Editing a nanobody against a bacterial P-II family nitrogen regulatory protein

Target sequence: MESHRRKLLTIVTEAVLESTLVRDIEQHHAHGYTITDARGKGSRGVRGAGWEANSNIRIEVVCDAVIAEGLAAHLREHYYEDYAMILFLSDVEVLRPAKF

Starting nanobody, numbered sequentially like the target: QVQLQESGGGLVQPGGSLRLSCAASGLSISLSVMSWYRQAPGKERELVATTFEVLRSEQYADSVKGRFTISRDNAKNTVSLQMNSLKPEDTAVYYCNLIHFPSGKIYEYWGQGTQVTVSS

Predicted starting complex, target first:
């Protein structure tokens, strides 16, 4: 139960932050992440039939609760005021716990 | 300088209750992971309970679920452990633990411990 339980931190934000966020994730001792392209709205929004002016990414980090807590706190403190960013925290069960 | 000071330990009969408190100084416990550990003689230190600020959740060792409650008070900079229905197996030194994440570094701090003895 506890040995297979982890948190999933999902970050949806502006693509320009990719390299910065990867550095933050590594500095918080999370070893793995997955990045995919995403479509969405940023803080500079699209009116009417228009599109987002910038592209977005989705970053997924599986880690223990202590790391997830520290990383989520850091992201809220440093990015929420200046960037479009959404954070999700989910409970997951991993099948290979030694990797996380 | 960060310091953690536990209080509230003592001798209690089985079935009784105690409330432990941990006062932190030198660092705000806001955005810190606060835990209680315990160590019985001849045993390894074990996690008892953890409270997460951002996750807004608490975790408990199976042996204490339903009997112990961890809580924090950010205004007083304290974390507490309410221990009900105490058993002789709960006899241990209880330690307060704080984990802090400034700038991507992990710092861990421990209190000196407070003795809890449950005996008839």
């Amino acid at each position: 139960m506890e040995s297979h339980r982890r948190k999933l931190l999902t970050i949806v934000t502006e693509a320009v932050l990719e390299s910065t966020l990867v550095r933050d994730i590594e500095q918080h001792h999370a070893h793995g992440y997955t990045i995919t392209d995403a479509r969405g709205k940023g803080s500079r929004g699209v009116r009417g039939a228009g599109w987002e002016a910038n592209s977005n990414i989705r970053i997924e980090v599986v880690c223990d609760a202590v790391i997830a807590e520290g990383l989520a706190a850091h992201l809220r403190e440093h990015y929420y005021e200046d960037y479009a960013m959404i954070l999700f925290l989910s409970d997951v069960e991993v099948l290979r716990p030694a990797k996380f | 300088q960060v310091q953690l000071q536990e209080s509230g330990g003592g001798l209690v009969q089985p079935g009784g209750s105690l409330r432990l408190s941990c006062a932190a100084s030198g660092l705000s416990i806001s955005l810190s992971v606060m835990s209680w550990y315990r160590q019985a003689p001849g045993k390894e230190r074990e996690l008892v309970a953890t409270t997460f600020e951002v996750l807004r959740s608490e975790q408990y060792a199976d042996s204490v679920k339903g009997r112990f409650t961890i809580s924090r008070d950010n205004a007083k900079n304290t974390v507490s452990l309410q221990m009900n229905s105490l058993k002789p197996e709960d006899t241990a030194v209880y330690y307060c633990n704080l984990i802090h994440f400034p700038s991507g570094k992990i710092y861990e701090y421990w209190g000196q411990g407070t003795q809890v003895t449950v005996s008839s």

All structures and outcomes here are computed, with a model's view of the interface, rather than an experiment, deciding each verdict.

Mutant 1. The starting nanobody is the first parent, or best design so far. What does S57->E do in its CDR2, where the serine has no steady target contact? Prediction: The edit is predicted to stabilize the complex greatly, and this mutant becomes the parent. E57 forms a salt bridge with K7 on a target strand. That attraction apparently outweighs having the target's negatively charged D91 nearby.

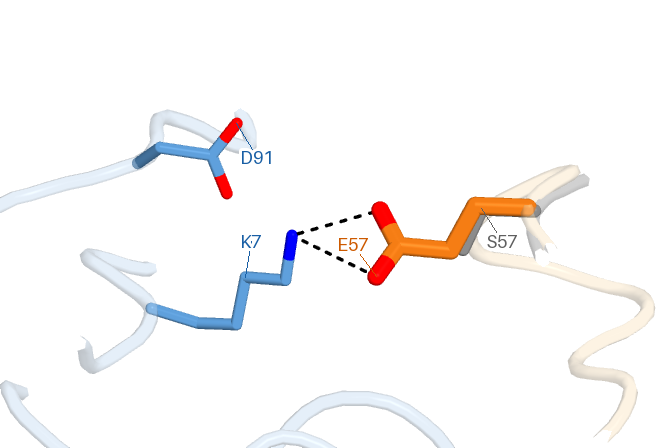
S57->E with target K7 and D91, showing the old side chain in gray, the new one in orange and target residues in blue. In every panel, a dashed line is a polar contact in that particular model; the description keeps to bonds found in a majority of the models.

Mutant 2. Binder L55 in CDR2 packs against target A65, E69 and L89, with a backbone hydrogen bond to E69, while G104 in CDR3 grazes target Q27 and H28. What follows from L55->I with G104->S? Prediction: The pair is predicted to destabilize the complex, so the parent stays. I55 keeps those contacts, S104 rests against Q27, and binder V54 gains target A72. The contacts do not explain the setback.

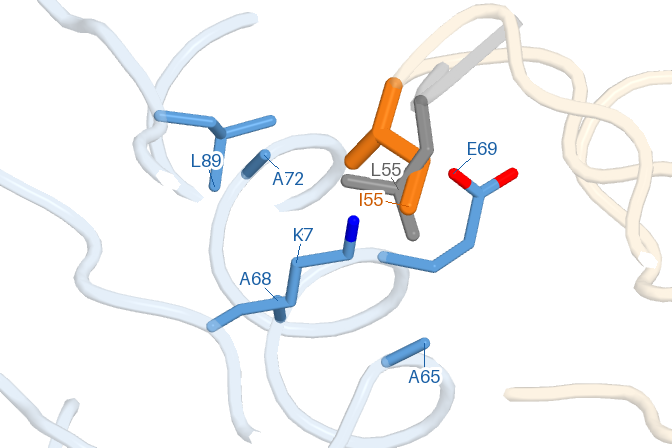
L55->I among target K7, A65, A68, E69, A72 and L89.

Mutant 3. Neither L31 in the binder's CDR1 nor P102 in CDR3 steadily touches the target. How do L31->G and P102->I fare together? Prediction: They are predicted to stabilize the complex, and both pass into the new parent. Neither new residue makes a steady contact, but binder F101 now packs against target H28. Glycine's flexibility or the removal of a rigid proline may let the loops settle differently, though neither edit can be credited alone.

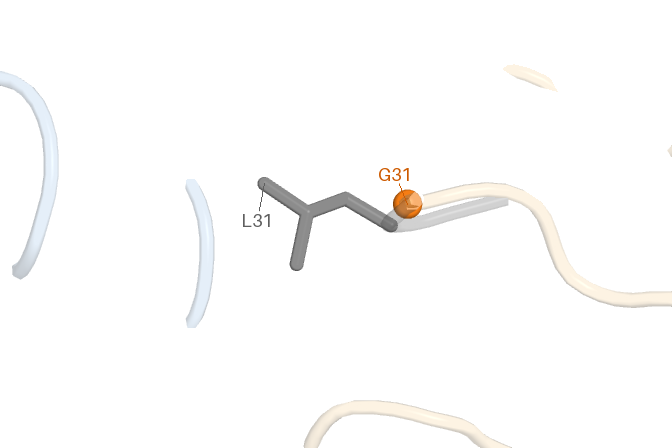
L31->G, with no target residue near enough to draw.

Mutant 4. Binder L55 lies against target A65, E69 and L89, and I99 in CDR3 against target V66. What happens with L55->F and I99->L? Prediction: A less stable complex is predicted, and the parent is kept. F55 trades A65 for A68 and A72, while L99 still meets V66. Binder F101 loses target H28, and binder I106 loses target H29. The bulkier ring or the reshaped side chain at 99 may shift CDR3 away from these histidines.

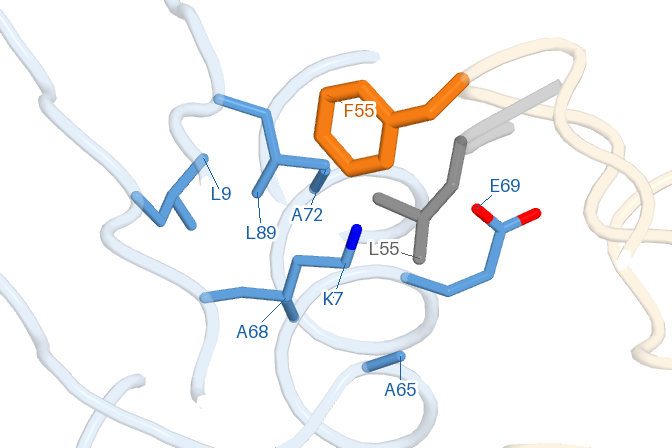
L55->F beside target A65, A68, E69, A72 and L89.

Mutant 5. Binder F52 in CDR2 covers A65, V66 and E69 on a target helix, and G104 brushes target Q27, H28 and H29. What is the effect of F52->N with G104->S? Prediction: The edits are predicted to destabilize the complex severely and are dropped. No reliable binding arrangement emerges. Since mutant 2 still docks with S104, the likelier cause is the small, polar asparagine replacing a ring on a largely nonpolar patch.

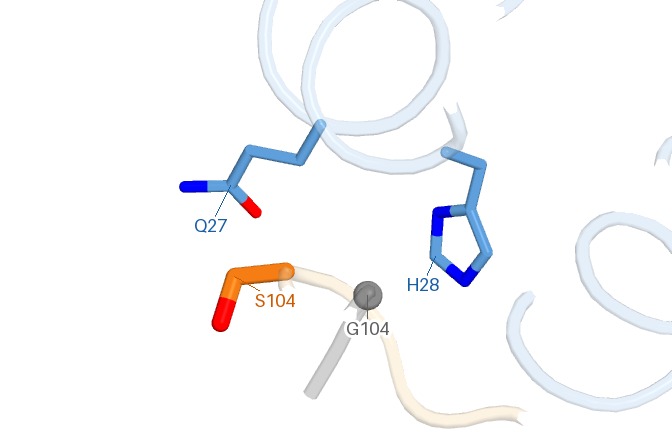
G104->S laid onto the parent's pose, near target Q27 and H28.

Mutant 6. H100 in the binder's CDR3 has no lasting contact with the target. What does H100->K do? Prediction: Computed stability is essentially unchanged, and the parent stays. K100 also makes no steady contact, so its positive charge seems to find no partner.

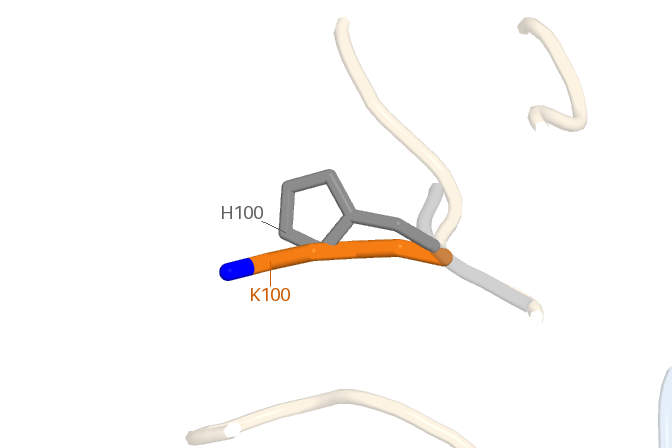
H100->K, with no target residue in drawing range.

Mutant 7. Binder V33 in CDR1 touches target E69, T50 in CDR2 has no steady contact, and I99 touches target V66. How does the complex respond to V33->L, T50->S and I99->V? Prediction: Strong destabilization is predicted, with no trustworthy pose, and none of the edits is kept. Leucine adds bulk beside the target helix while the other edits each remove a methyl group. Crowding or looser packing could be responsible, but the effects cannot be separated.

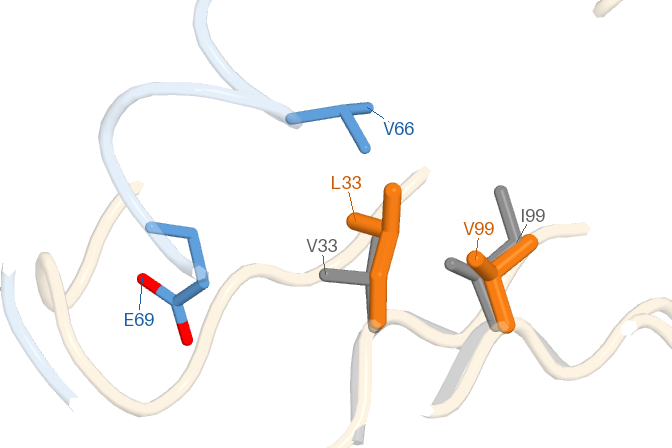
V33->L and I99->V laid onto the parent's pose, with target V66 and E69.

Mutant 8. Binder R56 sits between L55 and E57 in CDR2 without steadily touching the target. What comes of R56->K? Prediction: The complex is predicted to be about as stable as before, and R56 is retained. Lysine preserves the charge and likewise has no steady partner, which probably explains the indifference.

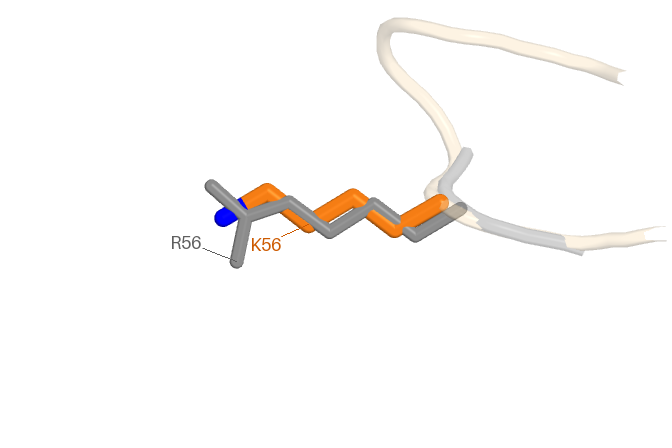
R56->K, with no target residue close enough to show.

Mutant 9. Binder E57 pairs with target K7 and lies near target D91. What is the result of E57->S? Prediction: This reversal is predicted to destabilize the complex, so E57 stays. Serine makes no steady contact. Together with mutant 1, this suggests that the salt bridge is worth more than relief from the nearby like charge.

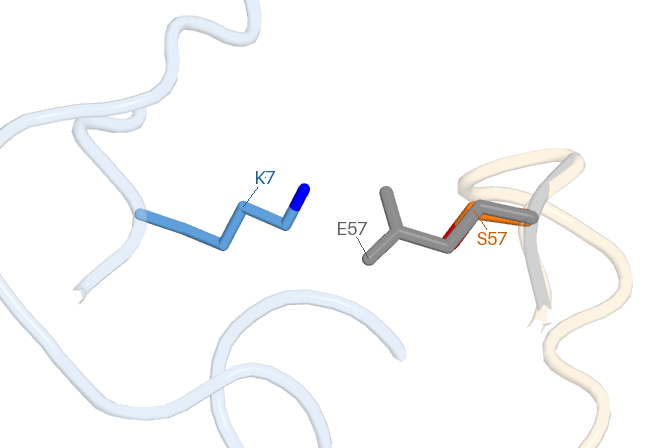
E57->S opposite target K7.

Mutant 10. Binder F52 rests on target A65, V66 and E69, while G104 skims target Q27, H28 and H29. What do F52->K and G104->H do together? Prediction: They are predicted to destabilize the complex sharply, leaving the parent in place. The mutant has no dependable pose. Lysine might seem a match for E69, but it probably cannot replace the ring's packing on A65 and V66. The added bulk of H104 may also contribute.

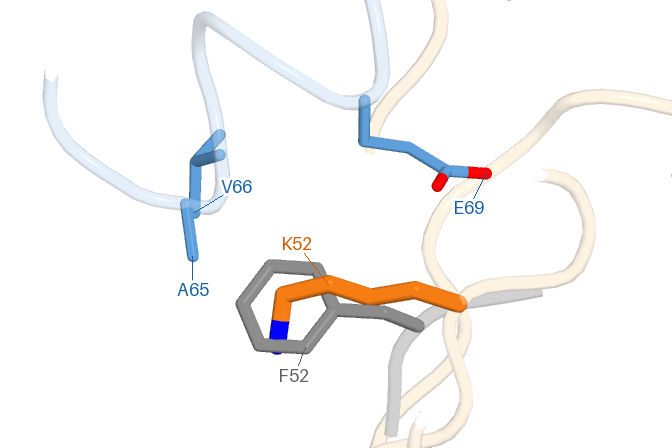
F52->K by target A65, V66 and E69.

Mutant 11. Binder F52, L55 and I99 together cover target A65, V66, E69 and L89. How do F52->H, L55->I and I99->L fare? Prediction: A far less stable complex is predicted, with no convincing placement, and the edits are discarded. I55 and L99 each appear in earlier mutants that still dock, which casts suspicion on histidine, a smaller and more polar ring than phenylalanine. The edits could also compound one another.

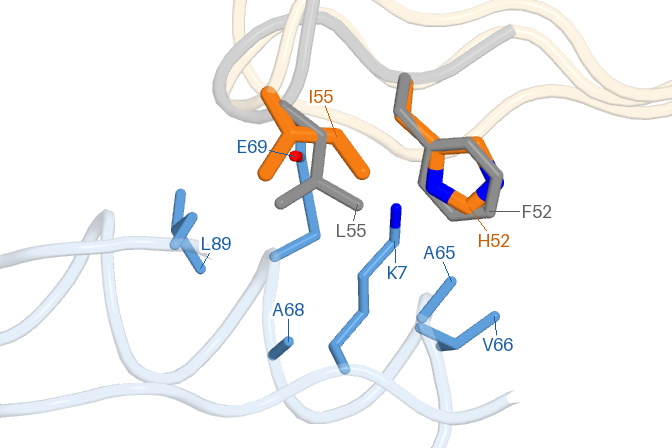
F52->H and L55->I laid onto the parent's pose, with target A65, V66, E69 and L89.

Mutant 12. Binder E53 in CDR2 makes a backbone hydrogen bond to target E69, H100 has no steady contact, and I106 in CDR3 leans on target H29. What follows from E53->D, H100->K and I106->R? Prediction: The trio is predicted to stabilize the complex and forms the new parent. D53 keeps the hydrogen bond, although its charge lies near E69, and neither K100 nor R106 steadily touches the target. Binder V33 gains target V66, and binder L55 gains target A68, suggesting a closer fit on the helix. H100->K alone is neutral, so the other edits probably matter, but neither is isolated.

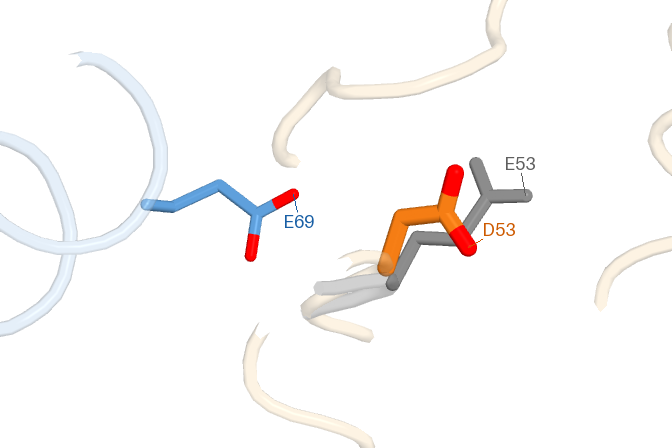
E53->D next to target E69.

Mutant 13. Binder G31 only brushes target E69 and A73, while E57 forms the salt bridge with target K7. What happens with G31->L and E57->S? Prediction: Destabilization is predicted, and the parent stands. L31 packs against A73 and binder D53 no longer crowds E69's charge, but the salt bridge disappears and binder L55 loses target K7 and A68. E57->S is unfavorable alone in mutant 9, so it may account for the result.

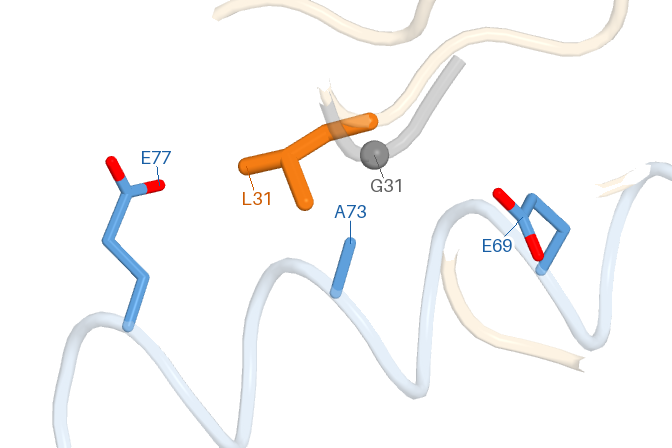
G31->L near target E69, A73 and E77.

Mutant 14. Binder D53 hydrogen-bonds through the backbone to target E69, I99 meets target V66, and F101 in CDR3 nestles against target H28, V66, I67 and G70. What is the effect of D53->S, I99->M and F101->Y? Prediction: The combination is predicted to destabilize the complex greatly and is not kept. S53 retains the bond without the like charge, and M99 still meets V66. Y101 stays against H28 and hydrogen-bonds to its backbone, but leaves V66, I67 and G70, while binder L55 loses target A68. The hydroxyl may draw the ring off its nonpolar seat, though the other edits could share the blame.

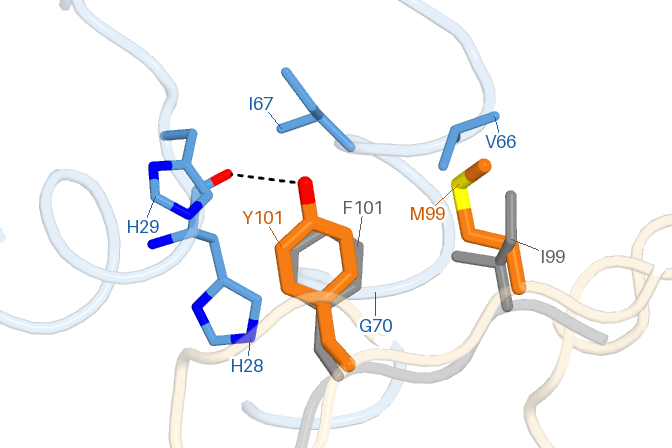
F101->Y and I99->M with target H28, H29, V66, I67 and G70.

Mutant 15. S32 in the binder's CDR1 makes only glancing contact with target E69. What does S32->Q do? Prediction: The edit is predicted to destabilize the complex, so serine stays. Q32 touches E69 just as lightly, binder D53 is no longer close to E69's charge, and binder F101 loses target I67. The longer side chain may disturb the neighboring loops without adding packing of its own.

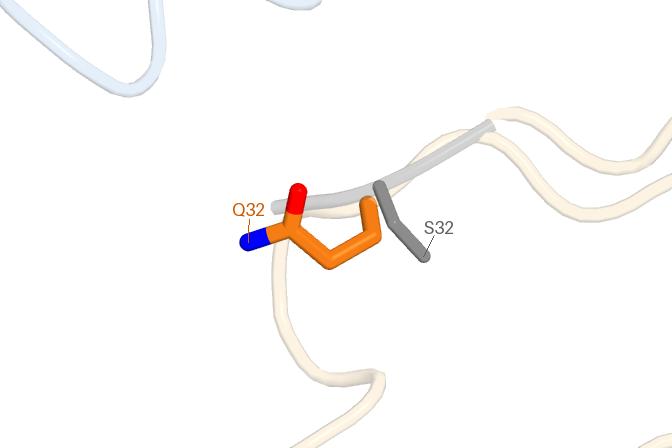
S32->Q, with no target residue near enough to appear.

Mutant 16. Binder F52 spans target A65, V66 and E69. How does F52->V fare alone? Prediction: A large loss of stability is predicted, no credible pose remains, and the parent is retained. This isolates position 52. Valine is nonpolar too, so hydrophobicity alone seems insufficient, and the patch probably needs the reach and broad face of the phenyl ring.

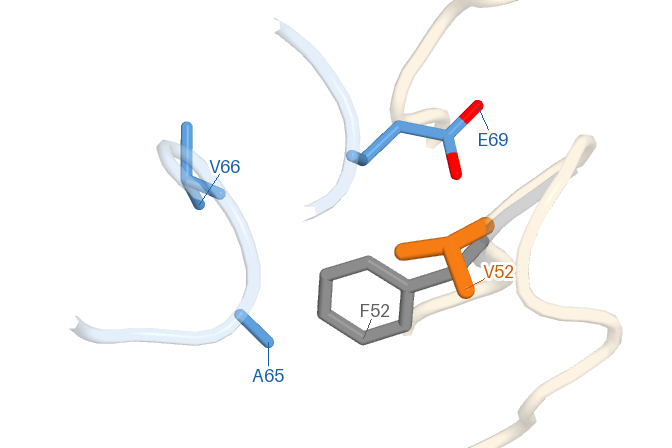
F52->V facing target A65, V66 and E69.

Mutant 17. Binder D53 has its backbone hydrogen bond to target E69, I102 has no steady contact, and S103 in CDR3 grazes target Q27. What comes of D53->E, I102->P and S103->R? Prediction: These edits are predicted to destabilize the complex and are set aside. E53 keeps the bond and avoids the close like charge, P102 makes no steady contact, and R103 merely grazes Q27. Binder L55 loses target K7 and A68, and binder F101 loses target I67. The edits may act indirectly, by changing how the loops present those side chains.

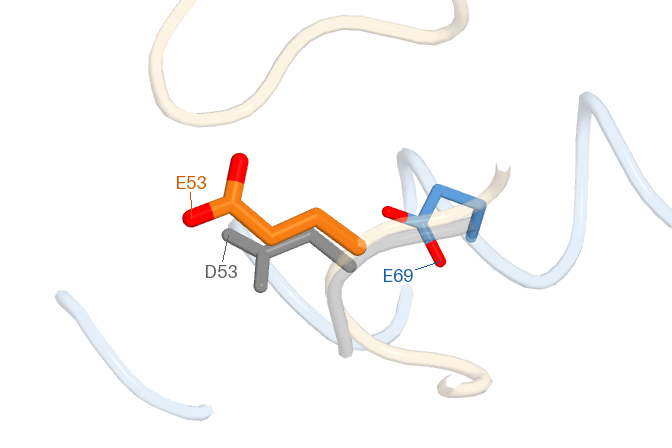
D53->E beside target E69.

Mutant 18. Binder F101 packs against target H28, V66, I67 and G70. What is the result of F101->Q? Prediction: The complex is predicted to be less stable, so F101 remains. Glutamine reaches H28 and G70 but not V66 or I67, and binder I99 also loses V66. A polar amide seems a poor substitute for the ring against these hydrophobic residues.

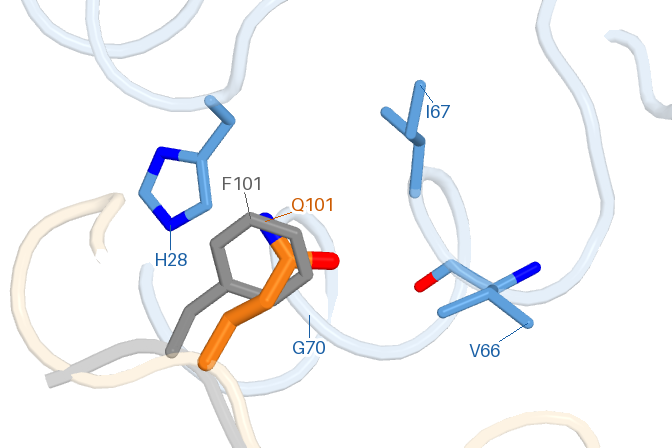
F101->Q among target H28, V66, I67 and G70.

Mutant 19. Binder F52 sits on target A65, V66 and E69, and S103 lightly touches target Q27. What happens with F52->S and S103->Y? Prediction: The pair is predicted to destabilize the complex heavily, and the parent stays. No pose can be assigned with confidence. As with valine, serine probably leaves too much of the helix patch uncovered, although the part played by Y103 is unknown.

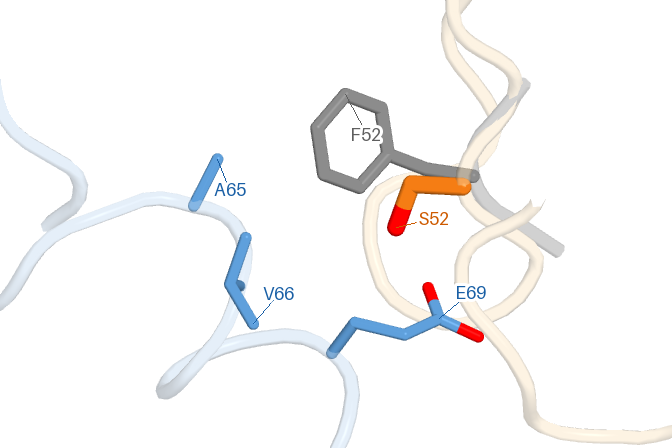
F52->S laid onto the parent's pose, with target A65, V66 and E69.

The best design overall is mutant 12, carrying L31->G, E53->D, S57->E, H100->K, P102->I and I106->R. Its complex is predicted to be far more stable than the starting one, with moderate confidence in the modelled interface.

Final sequence: QVQLQESGGGLVQPGGSLRLSCAASGLSISGSVMSWYRQAPGKERELVATTFDVLREEQYADSVKGRFTISRDNAKNTVSLQMNSLKPEDTAVYYCNLIKFISGKRYEYWGQGTQVTVSS

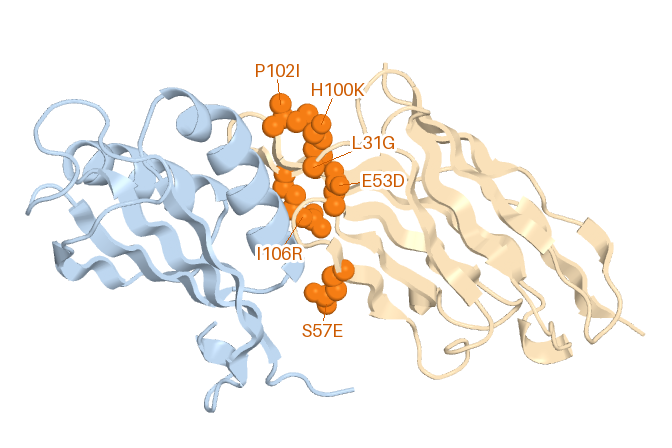
The final complex, with the target in pale blue, the binder in pale orange and side chains that differ from the start as orange spheres.

The predictions favor a binder that covers the target helix from A65 to A73 with nonpolar side chains. Phenylalanine at binder position 52 is the clearest requirement, since every mutant replacing it loses a reliable pose. Binder F101 is favored against target H28, V66, I67 and G70, and L55 bridges the helix and the strand residues K7 and L89. Binder V33, V54 and I99 complete the packing, while positions 53 to 55 hold target E69 through backbone hydrogen bonds. An acidic side chain at binder position 57, pairing with target K7, is the only gain traced to a single edit.

The predictions argue against small or polar replacements for F52, glutamine at binder position 32 or 101, and giving up the salt bridge. Changes at binder positions 33, 55 and 99 appear only in unfavorable combinations, so the case against them is weaker. Lysine at binder position 56 or 100 makes little difference alone. A new hydrogen bond or the removal of a like charge is not predicted to help in mutants that also lose packing on the helix.